# Sequence variation in a helical minibinder against 7,8-dihydroneopterin aldolase

## The covered surface and the starting interface

The surface covered by the binder is a compact patch where a short helix, two strand segments and several loops of the target meet. It mixes exposed greasy side chains with charged ones, and some of its loop backbone is free to accept or donate hydrogen bonds. The target is 7,8-dihydroneopterin aldolase from Elstera, an enzyme of folate biosynthesis; the chain modelled here may be one domain of it. The binder is an 89-residue helical minibinder.

Target sequence: MPLRPTQGLRRLYVHDLEMMADIGVYPEEKGVLQPIAVSVDLLVMETEPGADDLAAVVCYATLADEIRSLVTGTRVNLVETLADRIARLCLADGRVRTARVRVEKRAVMPDARAVGVEIERSAP

Starting binder sequence: SHLERLRRGELSLAEAFREIRRLLRRAAAGGSSEDARALIEEAKALQREAMREWVRRNPRALGPGQAEQAERSGDRAAERIEEALRRRQ

A model of the two together, with the target as the first chain:
Amino acid sequence: MPLRPTQGLRRLYVHDLEMMADIGVYPEEKGVLQPIAVSVDLLVMETEPGADDLAAVVCYATLADEIRSLVTGTRVNLVETLADRIARLCLADGRVRTARVRVEKRAVMPDARAVGVEIERSAP
Amino acid sequence: SHLERLRRGELSLAEAFREIRRLLRRAAAGGSSEDARALIEEAKALQREAMREWVRRNPRALGPGQAEQAERSGDRAAERIEEALRRRQ
């Protein structure tokens, strides 16, 4: 479910960002890359109207690059662990109030499009 | 073979990555080291081809050197399976 913005907040999202990950608890998964998809939905503090400048907003392209770097630079057992790390990455920008993260393994079950987890974390 | 089917477009990338893990699982369960080695070599070949095709379809998804490393990603799994088989003797 997408986040619903409230007063003073804007929803920013990247959905189904595809990448390869070293993830999983089973011996046949460790050290073998498999396809995953990452989706993030953020509630970010609105900047002032009329600021037509990339520096005034949270940049989804930079976020996608950061997510890719995190995933390729790590190995985790659980999709939950990866989702939590991605949420922390998003929340490191002080303008981000809430991060909802979904991580899907896309090549696990022949009769399911994906299996995965979705979490939501908020800034303190 | 799964490799030939992948090259002909008769095996999807998702199916290929699933079959790689299935081959490695079978190698770990195999009774003889010769049978396990054959399964491992098949999995490695399939991993390389599947990864090349994935990178071709996603040219901006991996950074410098990551694609080359990804093609060899099955080597660590193969080493662990071979070690585990040696310990079971």

All structures and all effects on binding described here are a prediction model's reasonable guesses, not laboratory measurements.

In the starting model, helix 2 of the binder supplies most of the interface. Its Ala14 and Arg18 lie along the target loop containing Ala107, Val108 and Pro110, while Phe17 rests on the target's Met20 and Pro35. Further along the helix, binder Arg21, Leu24 and Arg25 gather around the target's Glu28, with Arg25 forming a salt bridge to it. Helix 3 places Met51 and Trp54 against the target's Met19, Met20 and Leu33. Helix 4 adds Ser73 and Arg80, whose side chains hydrogen-bond to target backbone at Leu33 and at Pro27 and Lys30.

Each step below changes the parent sequence, meaning the best design so far. A mutation set is carried forward only if the modelled interface improves on that parent.

## I20W

The first step replaces binder Ile20, on helix 2, with tryptophan. The modelled interface deteriorates sharply, and the parent sequence stays as it was. In the parent, Ile20 only grazes the target's Val32. With tryptophan the model finds no dependable placement for the binder, so the new contacts cannot be read. A likely reason is size: tryptophan is much bulkier than isoleucine, and this position may have little room to spare.

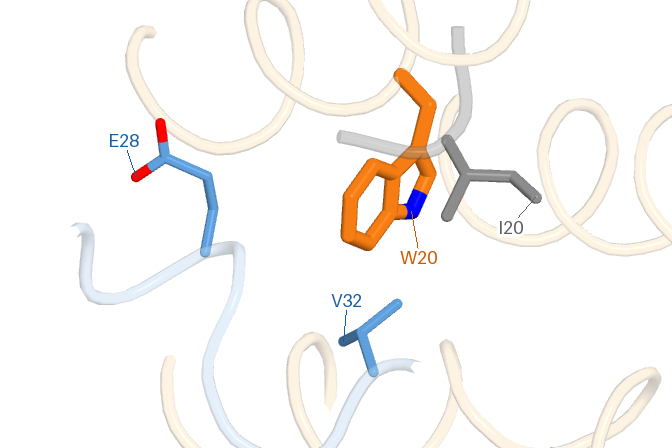
Close-up of I20W, with the old side chain in gray, the new one in orange and the target's Glu28 and Val32 in blue. Throughout, dashed lines are the polar contacts of just the one model drawn; the description keeps to bonds found in a majority of the models.

## L24H

Here binder Leu24, one helical turn further along helix 2, becomes histidine. Again the modelled interface deteriorates sharply, and the mutation is not kept. Leu24 rests against the target's Glu28 in the parent, presumably through the carbon-rich part of that glutamate. The histidine variant has no reliable modelled position, so its own contacts are unknown. Histidine is more polar than leucine, which may make it a poorer fit here, though the contacts cannot confirm this.

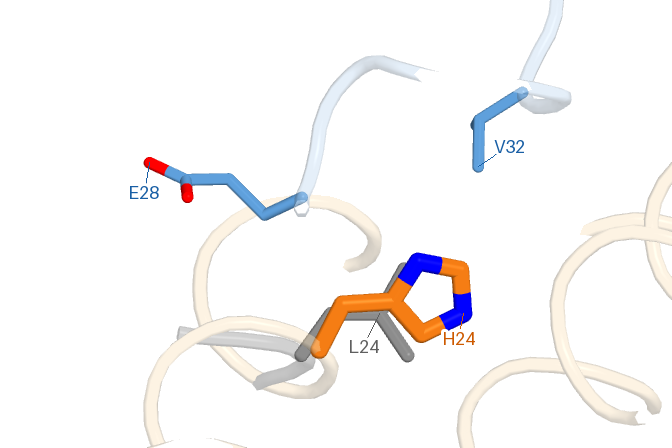
Close-up of L24H beside the target's Glu28 and Val32.

## R18V + L24W

Two helix 2 residues change together: binder Arg18 becomes valine and Leu24 becomes tryptophan. The modelled interface deteriorates plainly, so the parent sequence is retained. Arg18 lies against the target's Val108 and Pro110; Val18 instead touches Ala107 and Pro110. Trp24 keeps the contact with the target's Glu28 and adds Val32, and binder Trp54 gains Glu18. Against these gains, the side chains of binder Arg21, Ser73 and Arg80 lose hydrogen bonds to the target backbone at Ala107, Leu33 and Pro27. That loss of polar anchoring may outweigh the added greasy contact. The pair does not show which mutation is responsible.

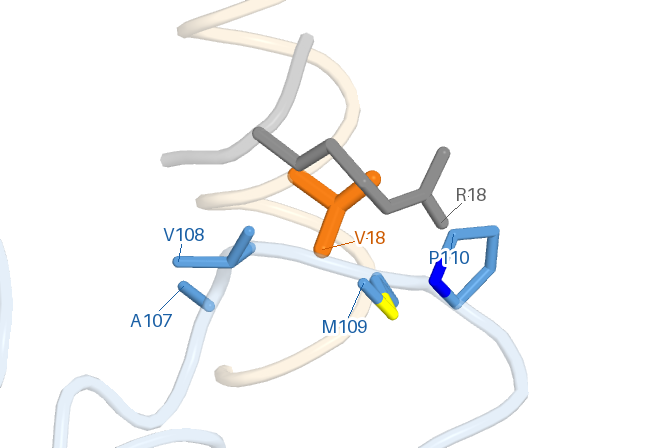
Close-up of R18V near the target's Ala107, Val108, Met109 and Pro110.

## R21A + R60Q + A61S

This step shortens binder Arg21 to alanine on helix 2 and changes two loop residues, Arg60 to glutamine and Ala61 to serine. The modelled interface deteriorates sharply, and none of the three is carried forward. Arg21 is the busiest of them in the parent: it lies against the target's Glu28 and Gln34, and its side chain hydrogen-bonds to the backbone of Ala107. Arg60 has no lasting contact, and Ala61 merely brushes the target's Arg68. No trustworthy placement emerges for the variant. Alanine is too short to replace arginine's reach, which may contribute, but the three mutations are not separated.

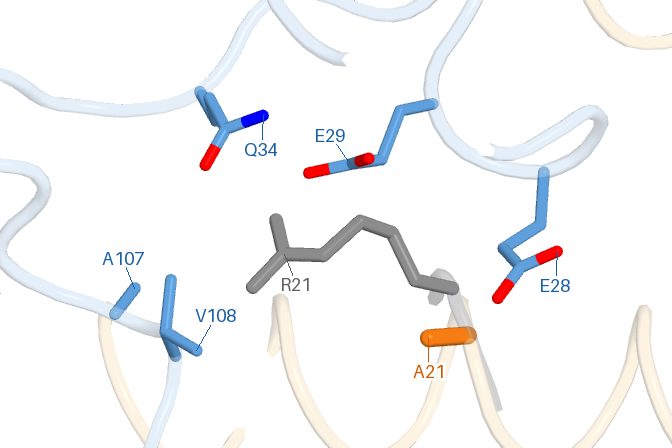
Close-up of R21A, laid onto the earlier design's pose, with the target's Glu28, Glu29, Gln34, Ala107 and Val108.

## R21E + Q47R

Binder Arg21 now becomes glutamate, while Gln47 on helix 3 becomes arginine. The result is a plain deterioration of the modelled interface, and the parent sequence stands. The whole binder shifts on the target. Glu21 leaves the target's Glu28 and Gln34 and sits against Pro110, whereas Arg47 still has only slight contact with Val32 and Leu33. Binder Arg25 loses its salt bridge to the target's Glu28, and Met51 loses Leu33. New hydrogen bonds from binder Arg18 and Arg22 to target backbone do not compensate in the prediction. Reversing the charge at position 21, close to an acidic part of the target, probably causes repulsion.

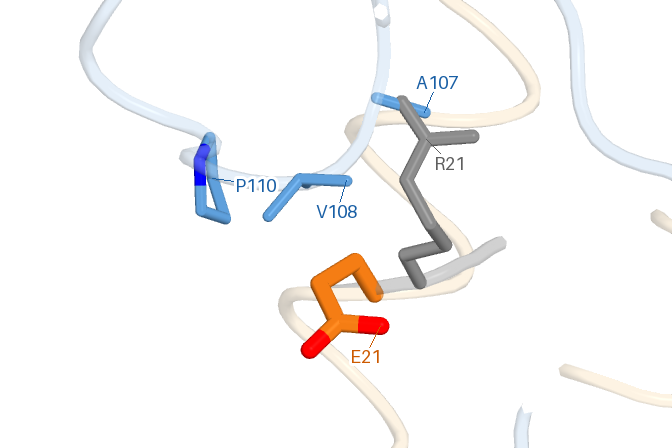
Close-up of R21E, with the old binder laid onto the new pose and the target's Ala107, Val108 and Pro110 shown.

## A14L + M51P

Binder Ala14, near the start of helix 2, becomes leucine, and Met51 on helix 3 becomes proline. The modelled interface deteriorates sharply; both mutations are dropped. In the parent, Ala14 touches the target's Ala107, and Met51 rests against Met20 and Leu33. The variant cannot be placed with any assurance. Proline commonly disrupts a helix and also removes methionine's long greasy side chain, so it is a plausible source of the trouble, but the enlarged residue at position 14 could contribute too.

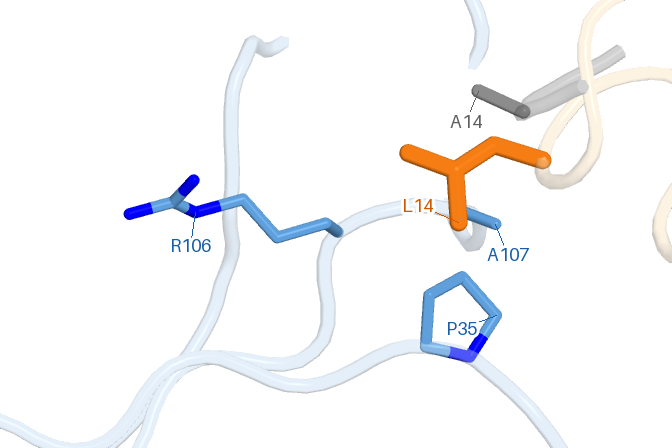
Close-up of A14L, laid onto the earlier design's pose, with the target's Pro35, Arg106 and Ala107.

## A14G + L24Y + S73W

Three contacting residues change at once: binder Ala14 to glycine, Leu24 to tyrosine, and Ser73, on helix 4, to tryptophan. The modelled interface deteriorates sharply, leaving the parent sequence in place. Before the change, Ala14 meets the target's Ala107, Leu24 meets Glu28, and Ser73 both touches Leu33 and hydrogen-bonds to its backbone through the serine side chain. Afterwards the model offers no placement worth interpreting. Tryptophan is far larger than serine and may not fit where serine sits, although the other two mutations cannot be excused.

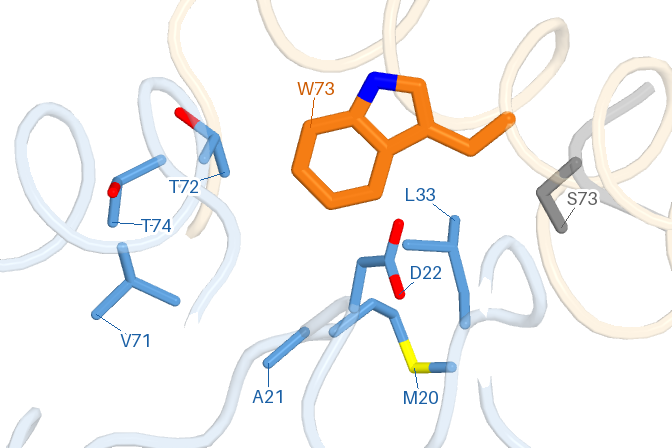
Close-up of S73W, with the target's Met20, Ala21, Asp22, Leu33, Val71, Thr72 and Thr74.

## A14S + R21V

Binder Ala14 becomes serine and Arg21 becomes valine, both on helix 2. The modelled interface improves, and the pair enters the parent sequence. Ser14 exchanges alanine's contact with the target's Ala107 for a side-chain hydrogen bond to the backbone of Arg106. Val21 gives up arginine's contacts with Glu28 and Gln34 and its hydrogen bond at Ala107, and rests against Glu29 instead. Nearby, binder Arg25 reaches the target's Tyr26 but loses its salt bridge to Glu28; binder Ala28 gains Glu28, and Trp54 gains Glu18. One plausible reading is that a small polar residue at 14 suits the exposed loop backbone, but the benefit belongs to the pair as tested.

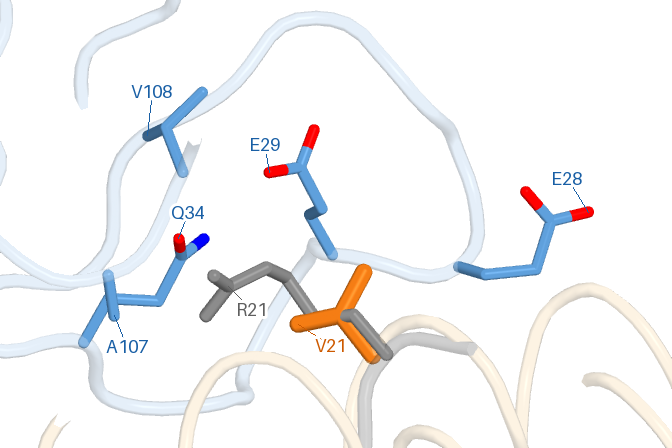
Close-up of R21V near the target's Glu28, Glu29, Gln34, Ala107 and Val108.

## R80P

In this step binder Arg80, on helix 4, becomes proline. The modelled interface deteriorates sharply, and the parent sequence does not change. Arg80 lies against the target's Lys30, and its side chain hydrogen-bonds to that residue's backbone. The proline variant gives no dependable pose. Proline cannot offer arginine's side-chain hydrogen bond and tends to break helices, so either effect may be at work.

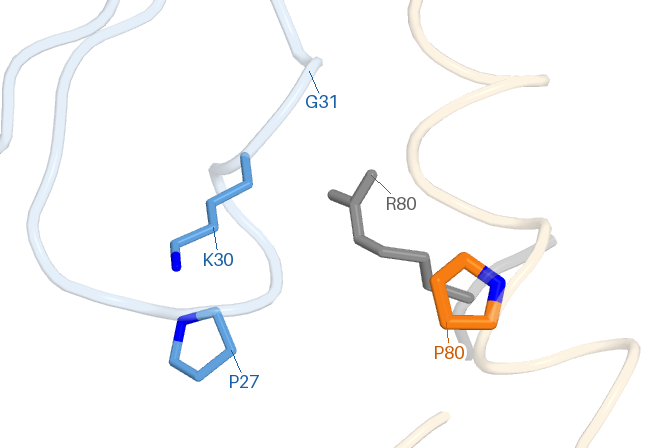
Close-up of R80P beside the target's Pro27, Lys30 and Gly31.

## R18Y

Binder Arg18, on helix 2, becomes tyrosine. The modelled interface improves, and the mutation is carried forward. The residue touches the same target partners before and after: Ala107, Val108 and Pro110. What changes is the character of the contact, since a flexible charged chain gives way to an aromatic ring. Such a ring is probably better suited to this mostly nonpolar stretch of loop. Because R18Y is tested alone, the predicted gain can be assigned to it.

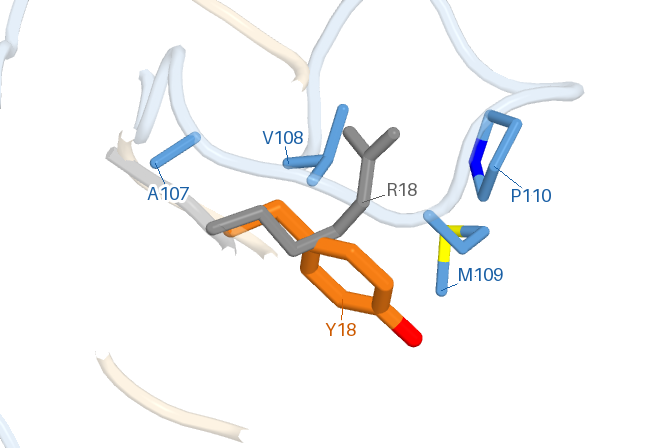
Close-up of R18Y against the target's Ala107, Val108, Met109 and Pro110.

## E19R + I20V + I40L

Binder Glu19 becomes arginine and Ile20 becomes valine on helix 2, while Ile40 becomes leucine on helix 3. The modelled interface improves, and all three mutations join the parent sequence. Their direct contacts are modest. Arg19 just reaches the target's Pro110, where Glu19 had no lasting partner; Val20 keeps the slight contact with Val32; position 40 stays away from the target. The clearer gains lie elsewhere: binder Glu15 meets the target's Pro110, Phe17 adds Ala107, and the Gln47 side chain hydrogen-bonds to the backbone of Leu33. These changes suggest a slightly better overall fit, but the contacts do not show which mutation brings it about.

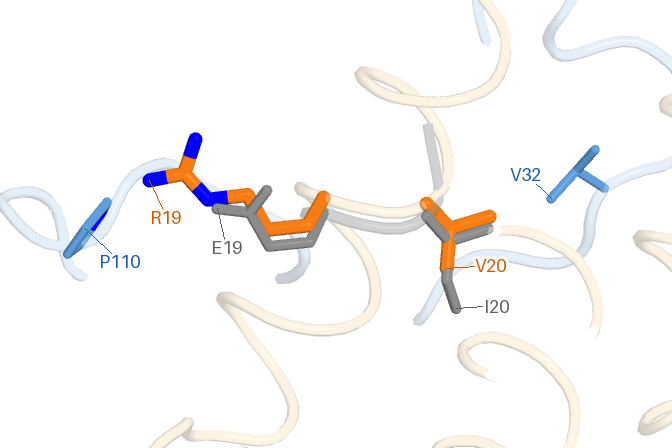
Close-up of I20V and E19R, with the target's Val32 and Pro110.

## N58E + G74W

Binder Asn58, in a loop, becomes glutamate, and Gly74, on helix 4, becomes tryptophan. The modelled interface deteriorates sharply, so neither is kept. Glu58 does form a salt bridge with the target's Arg68, where Asn58 had only grazed Glu18. Trp74, however, has no lasting contact, and glycine's slight touch on Val32 disappears. Binder Phe17, Tyr18 and Met51 also lose contacts with the target's Ala107, Met109 and Met20, respectively. The bulk of tryptophan in place of glycine may disturb the fit, but the pair leaves this unproven. A new salt bridge evidently does not rescue the prediction.

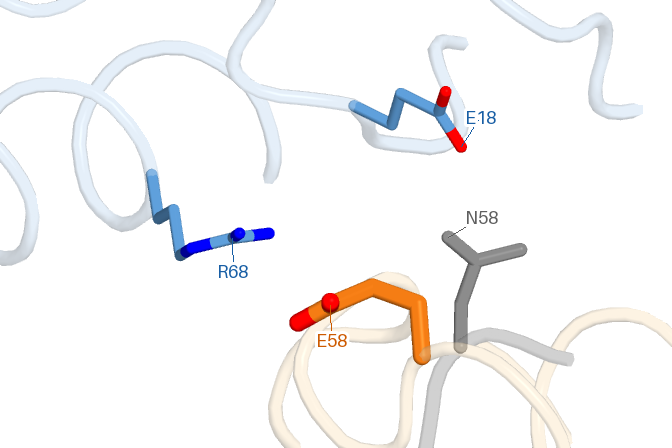
Close-up of N58E near the target's Glu18 and Arg68.

## V20A + L24F + R80Q

Binder Val20 becomes alanine, Leu24 becomes phenylalanine and Arg80 becomes glutamine. Together they make the modelled interface deteriorate sharply, and the parent sequence is retained. Ala20 loses the light touch on the target's Val32, while Phe24 settles against that same valine. Gln80 only skims Lys30 and no longer hydrogen-bonds to its backbone. Elsewhere, binder Glu15, Phe17 and Tyr18 lose their contacts with the target's Pro110, Ala107 and Met109. Glutamine is shorter than arginine and uncharged, which may explain the weakened hold at position 80; the share of each mutation in the outcome is unknown.

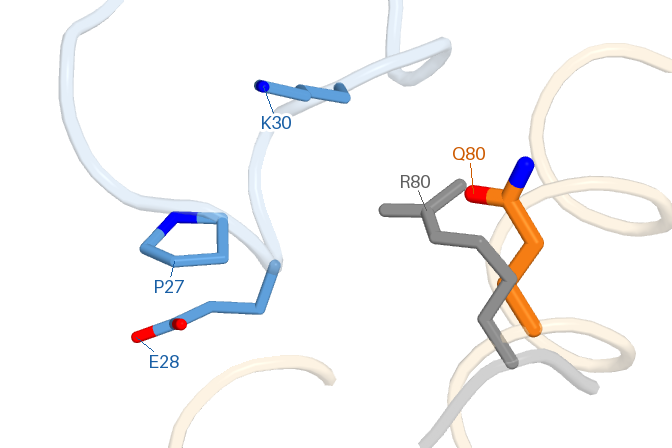
Close-up of R80Q beside the target's Pro27, Glu28 and Lys30.

## F17V + R25Y + A77I

Binder Phe17 becomes valine and Arg25 becomes tyrosine on helix 2, and Ala77 becomes isoleucine on helix 4. The modelled interface deteriorates sharply, and the set is rejected. Val17 keeps the target's Pro35 and Ala107 but exchanges Met20 for Gln34. Tyr25 keeps Glu28 and loses Tyr26. Ile77 makes firmer contact with Lys30, Gly31 and Val32, yet binder Ser73 loses its hydrogen bond to the backbone of Leu33. Valine is smaller than phenylalanine and has no aromatic ring, so it probably fills the greasy site near Met20 less well, though the three effects remain entangled.

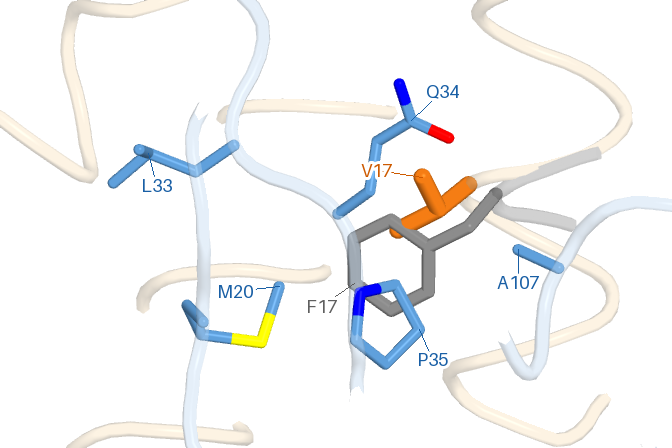
Close-up of F17V, with the target's Met20, Leu33, Gln34, Pro35 and Ala107.

## Y18F + N58K + S73N

Binder Tyr18 becomes phenylalanine, Asn58 becomes lysine and Ser73 becomes asparagine. The modelled interface deteriorates sharply; the parent sequence remains. Phe18 still rests on the target's Ala107 and Val108, with Pro110 replacing Met109. Lys58 gains a salt bridge to Glu18. Asn73 continues to touch Leu33 but loses the side-chain hydrogen bond to its backbone, and binder Gln47 loses its own hydrogen bond there. Weaker polar anchoring around Leu33 is a reasonable suspect, but losing tyrosine's hydroxyl group could also matter.

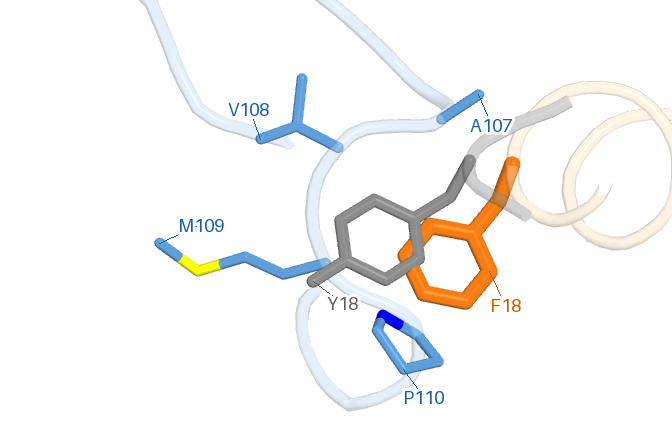
Close-up of Y18F against the target's Ala107, Val108, Met109 and Pro110.

## A77K + R80K

Two helix 4 residues of the binder become lysine: Ala77 and Arg80. The modelled interface deteriorates plainly, and the parent sequence is unchanged. Lys77 gains contact with the target's Glu28 and Val32 and a side-chain hydrogen bond to the backbone of Pro27. Lys80, by contrast, loses every lasting contact, including the hydrogen bond at Lys30. Positive charge alone therefore does not preserve arginine's role at position 80 in this model. Binder Phe17, Tyr18 and Ile81 lose target contacts as well, so the deterioration cannot be pinned on one lysine.

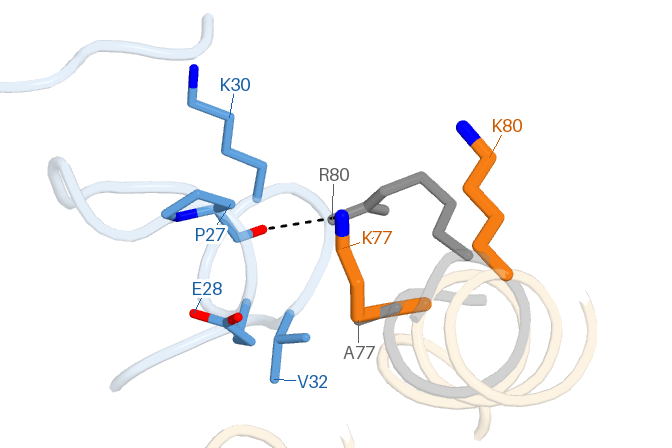
Close-up of A77K and R80K, with the target's Pro27, Glu28, Lys30 and Val32.

## Q47N

Binder Gln47, on helix 3, becomes asparagine. The modelled interface is essentially unchanged, and with no improvement the parent sequence stays. Gln47 hydrogen-bonds through its side chain to the backbone of the target's Leu33; the shorter Asn47 has no lasting contact. Binder Glu15, Phe17 and Tyr18 also lose contacts with Pro110, Ala107 and Met109. The contacts alone do not explain why these losses cost so little in the prediction.

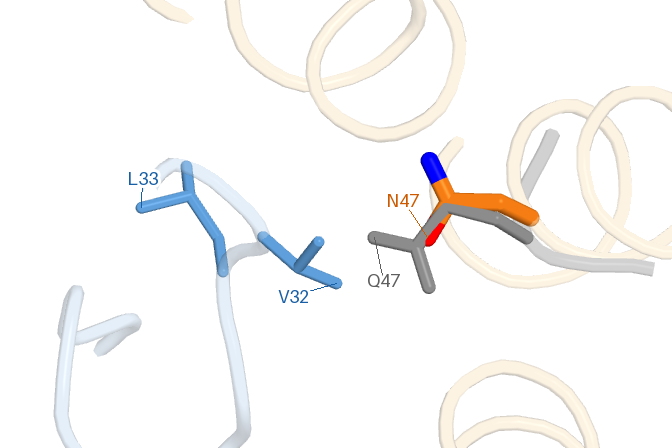
Close-up of Q47N near the target's Val32 and Leu33.

## F17I + R25M + S73L

Binder Phe17 becomes isoleucine, Arg25 becomes methionine and Ser73 becomes leucine. The modelled interface deteriorates sharply, and the parent sequence holds. Ile17 retains the target's Pro35 and Ala107 but loses Met20 and takes up Gln34. Met25 keeps both Tyr26 and Glu28. Leu73 barely meets Gly31 and loses serine's contact and hydrogen bond at Leu33. Leucine cannot make that side-chain hydrogen bond, which may be part of the cost, alongside the loss of the aromatic ring at 17. Gains by binder Ser14, Leu24 and Met51 do not offset the damage.

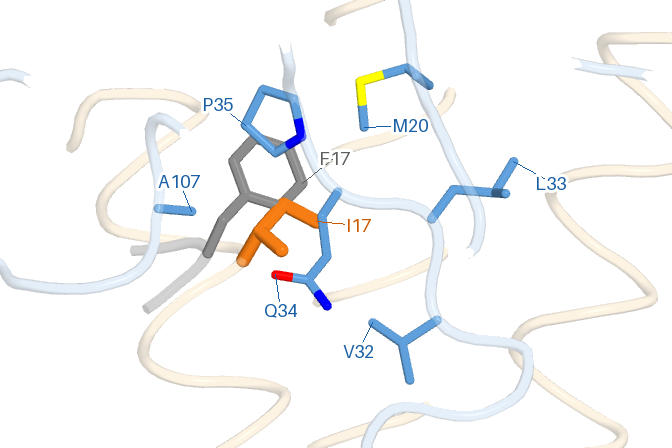
Close-up of F17I, with the target's Met20, Val32, Leu33, Gln34, Pro35 and Ala107.

## Q47V

Binder Gln47 becomes valine. The modelled interface deteriorates sharply, and the mutation is not adopted. Val47 loses the hydrogen bond to the backbone of the target's Leu33 and only grazes Val32; binder Phe17 also loses Ala107. The missing hydrogen bond is not a sufficient explanation, because asparagine loses it too at little predicted cost. Valine's lack of polarity may matter, but this remains a tentative inference.

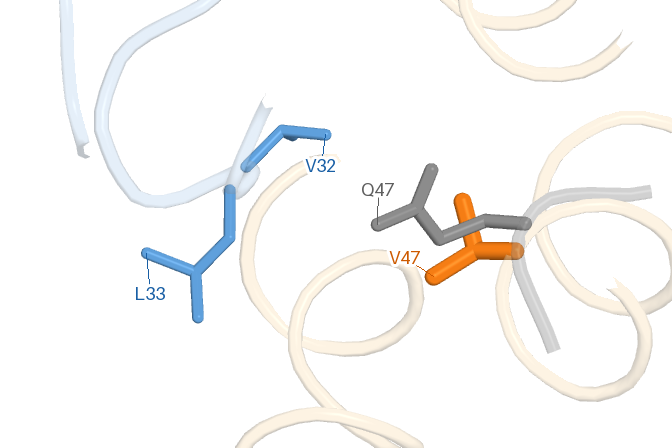
Close-up of Q47V near the target's Val32 and Leu33.

## The final design

The best design is the parent sequence established by E19R + I20V + I40L. Relative to the start it carries A14S, R18Y, E19R, I20V, R21V and I40L, and its modelled interface is far better.

Final binder sequence: SHLERLRRGELSLSEAFYRVVRLLRRAAAGGSSEDARALLEEAKALQREAMREWVRRNPRALGPGQAEQAERSGDRAAERIEEALRRRQ

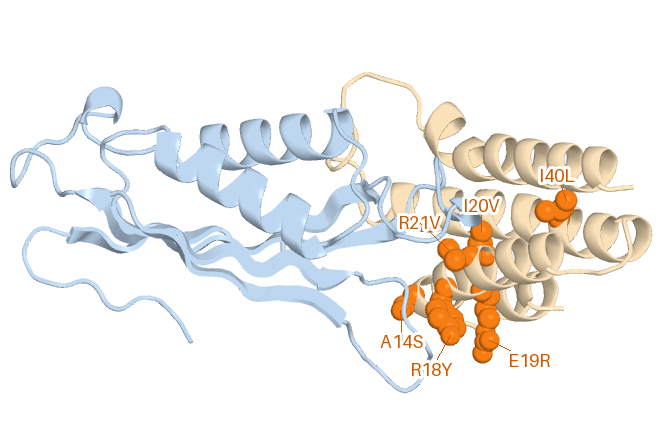
The whole final complex, with the target in pale blue, the binder in pale orange and the side chains that differ from the start as orange spheres.

## What this target wants from a binder

The predictions favor a helix whose residues 14, 17 and 18 follow the target loop from Arg106 to Met109. Position 14 appears to suit a small polar side chain: serine reaches the loop backbone in an improved pair, while leucine and glycine appear only in failed combinations. Position 18 favors tyrosine, the one substitution there with a clear predicted benefit of its own. Position 17 seems to need phenylalanine's aromatic bulk against the target's Met20, Pro35 and Ala107; valine and isoleucine both lose Met20, though always alongside other mutations.

Further along the helix, position 20 favors a modest greasy residue. Valine is accepted, and tryptophan alone is strongly disfavored. Position 21 tolerates valine near the target's Glu29, whereas glutamate is a doubtful choice beside this acidic patch. Leucine remains the best supported residue at position 24: histidine fails alone, and the larger aromatics fail in company.

On helix 3, Met51 and Trp54 supply greasy contact around the target's Met20. Position 47 favors a polar side chain of moderate size: asparagine is tolerated, but valine is not. On helix 4, the predictions favor serine at 73, which is small and can hydrogen-bond to the backbone of Leu33, and arginine at 80, which does the same at Lys30. Lysine and glutamine lose that hydrogen bond in mixed sets, and proline at 80 fails by itself.

The predictions advise against oversized residues where space looks tight, proline within the helices, and trading backbone hydrogen bonds for extra surface contact. They also caution that a new salt bridge, such as those at position 58, need not improve the whole interface.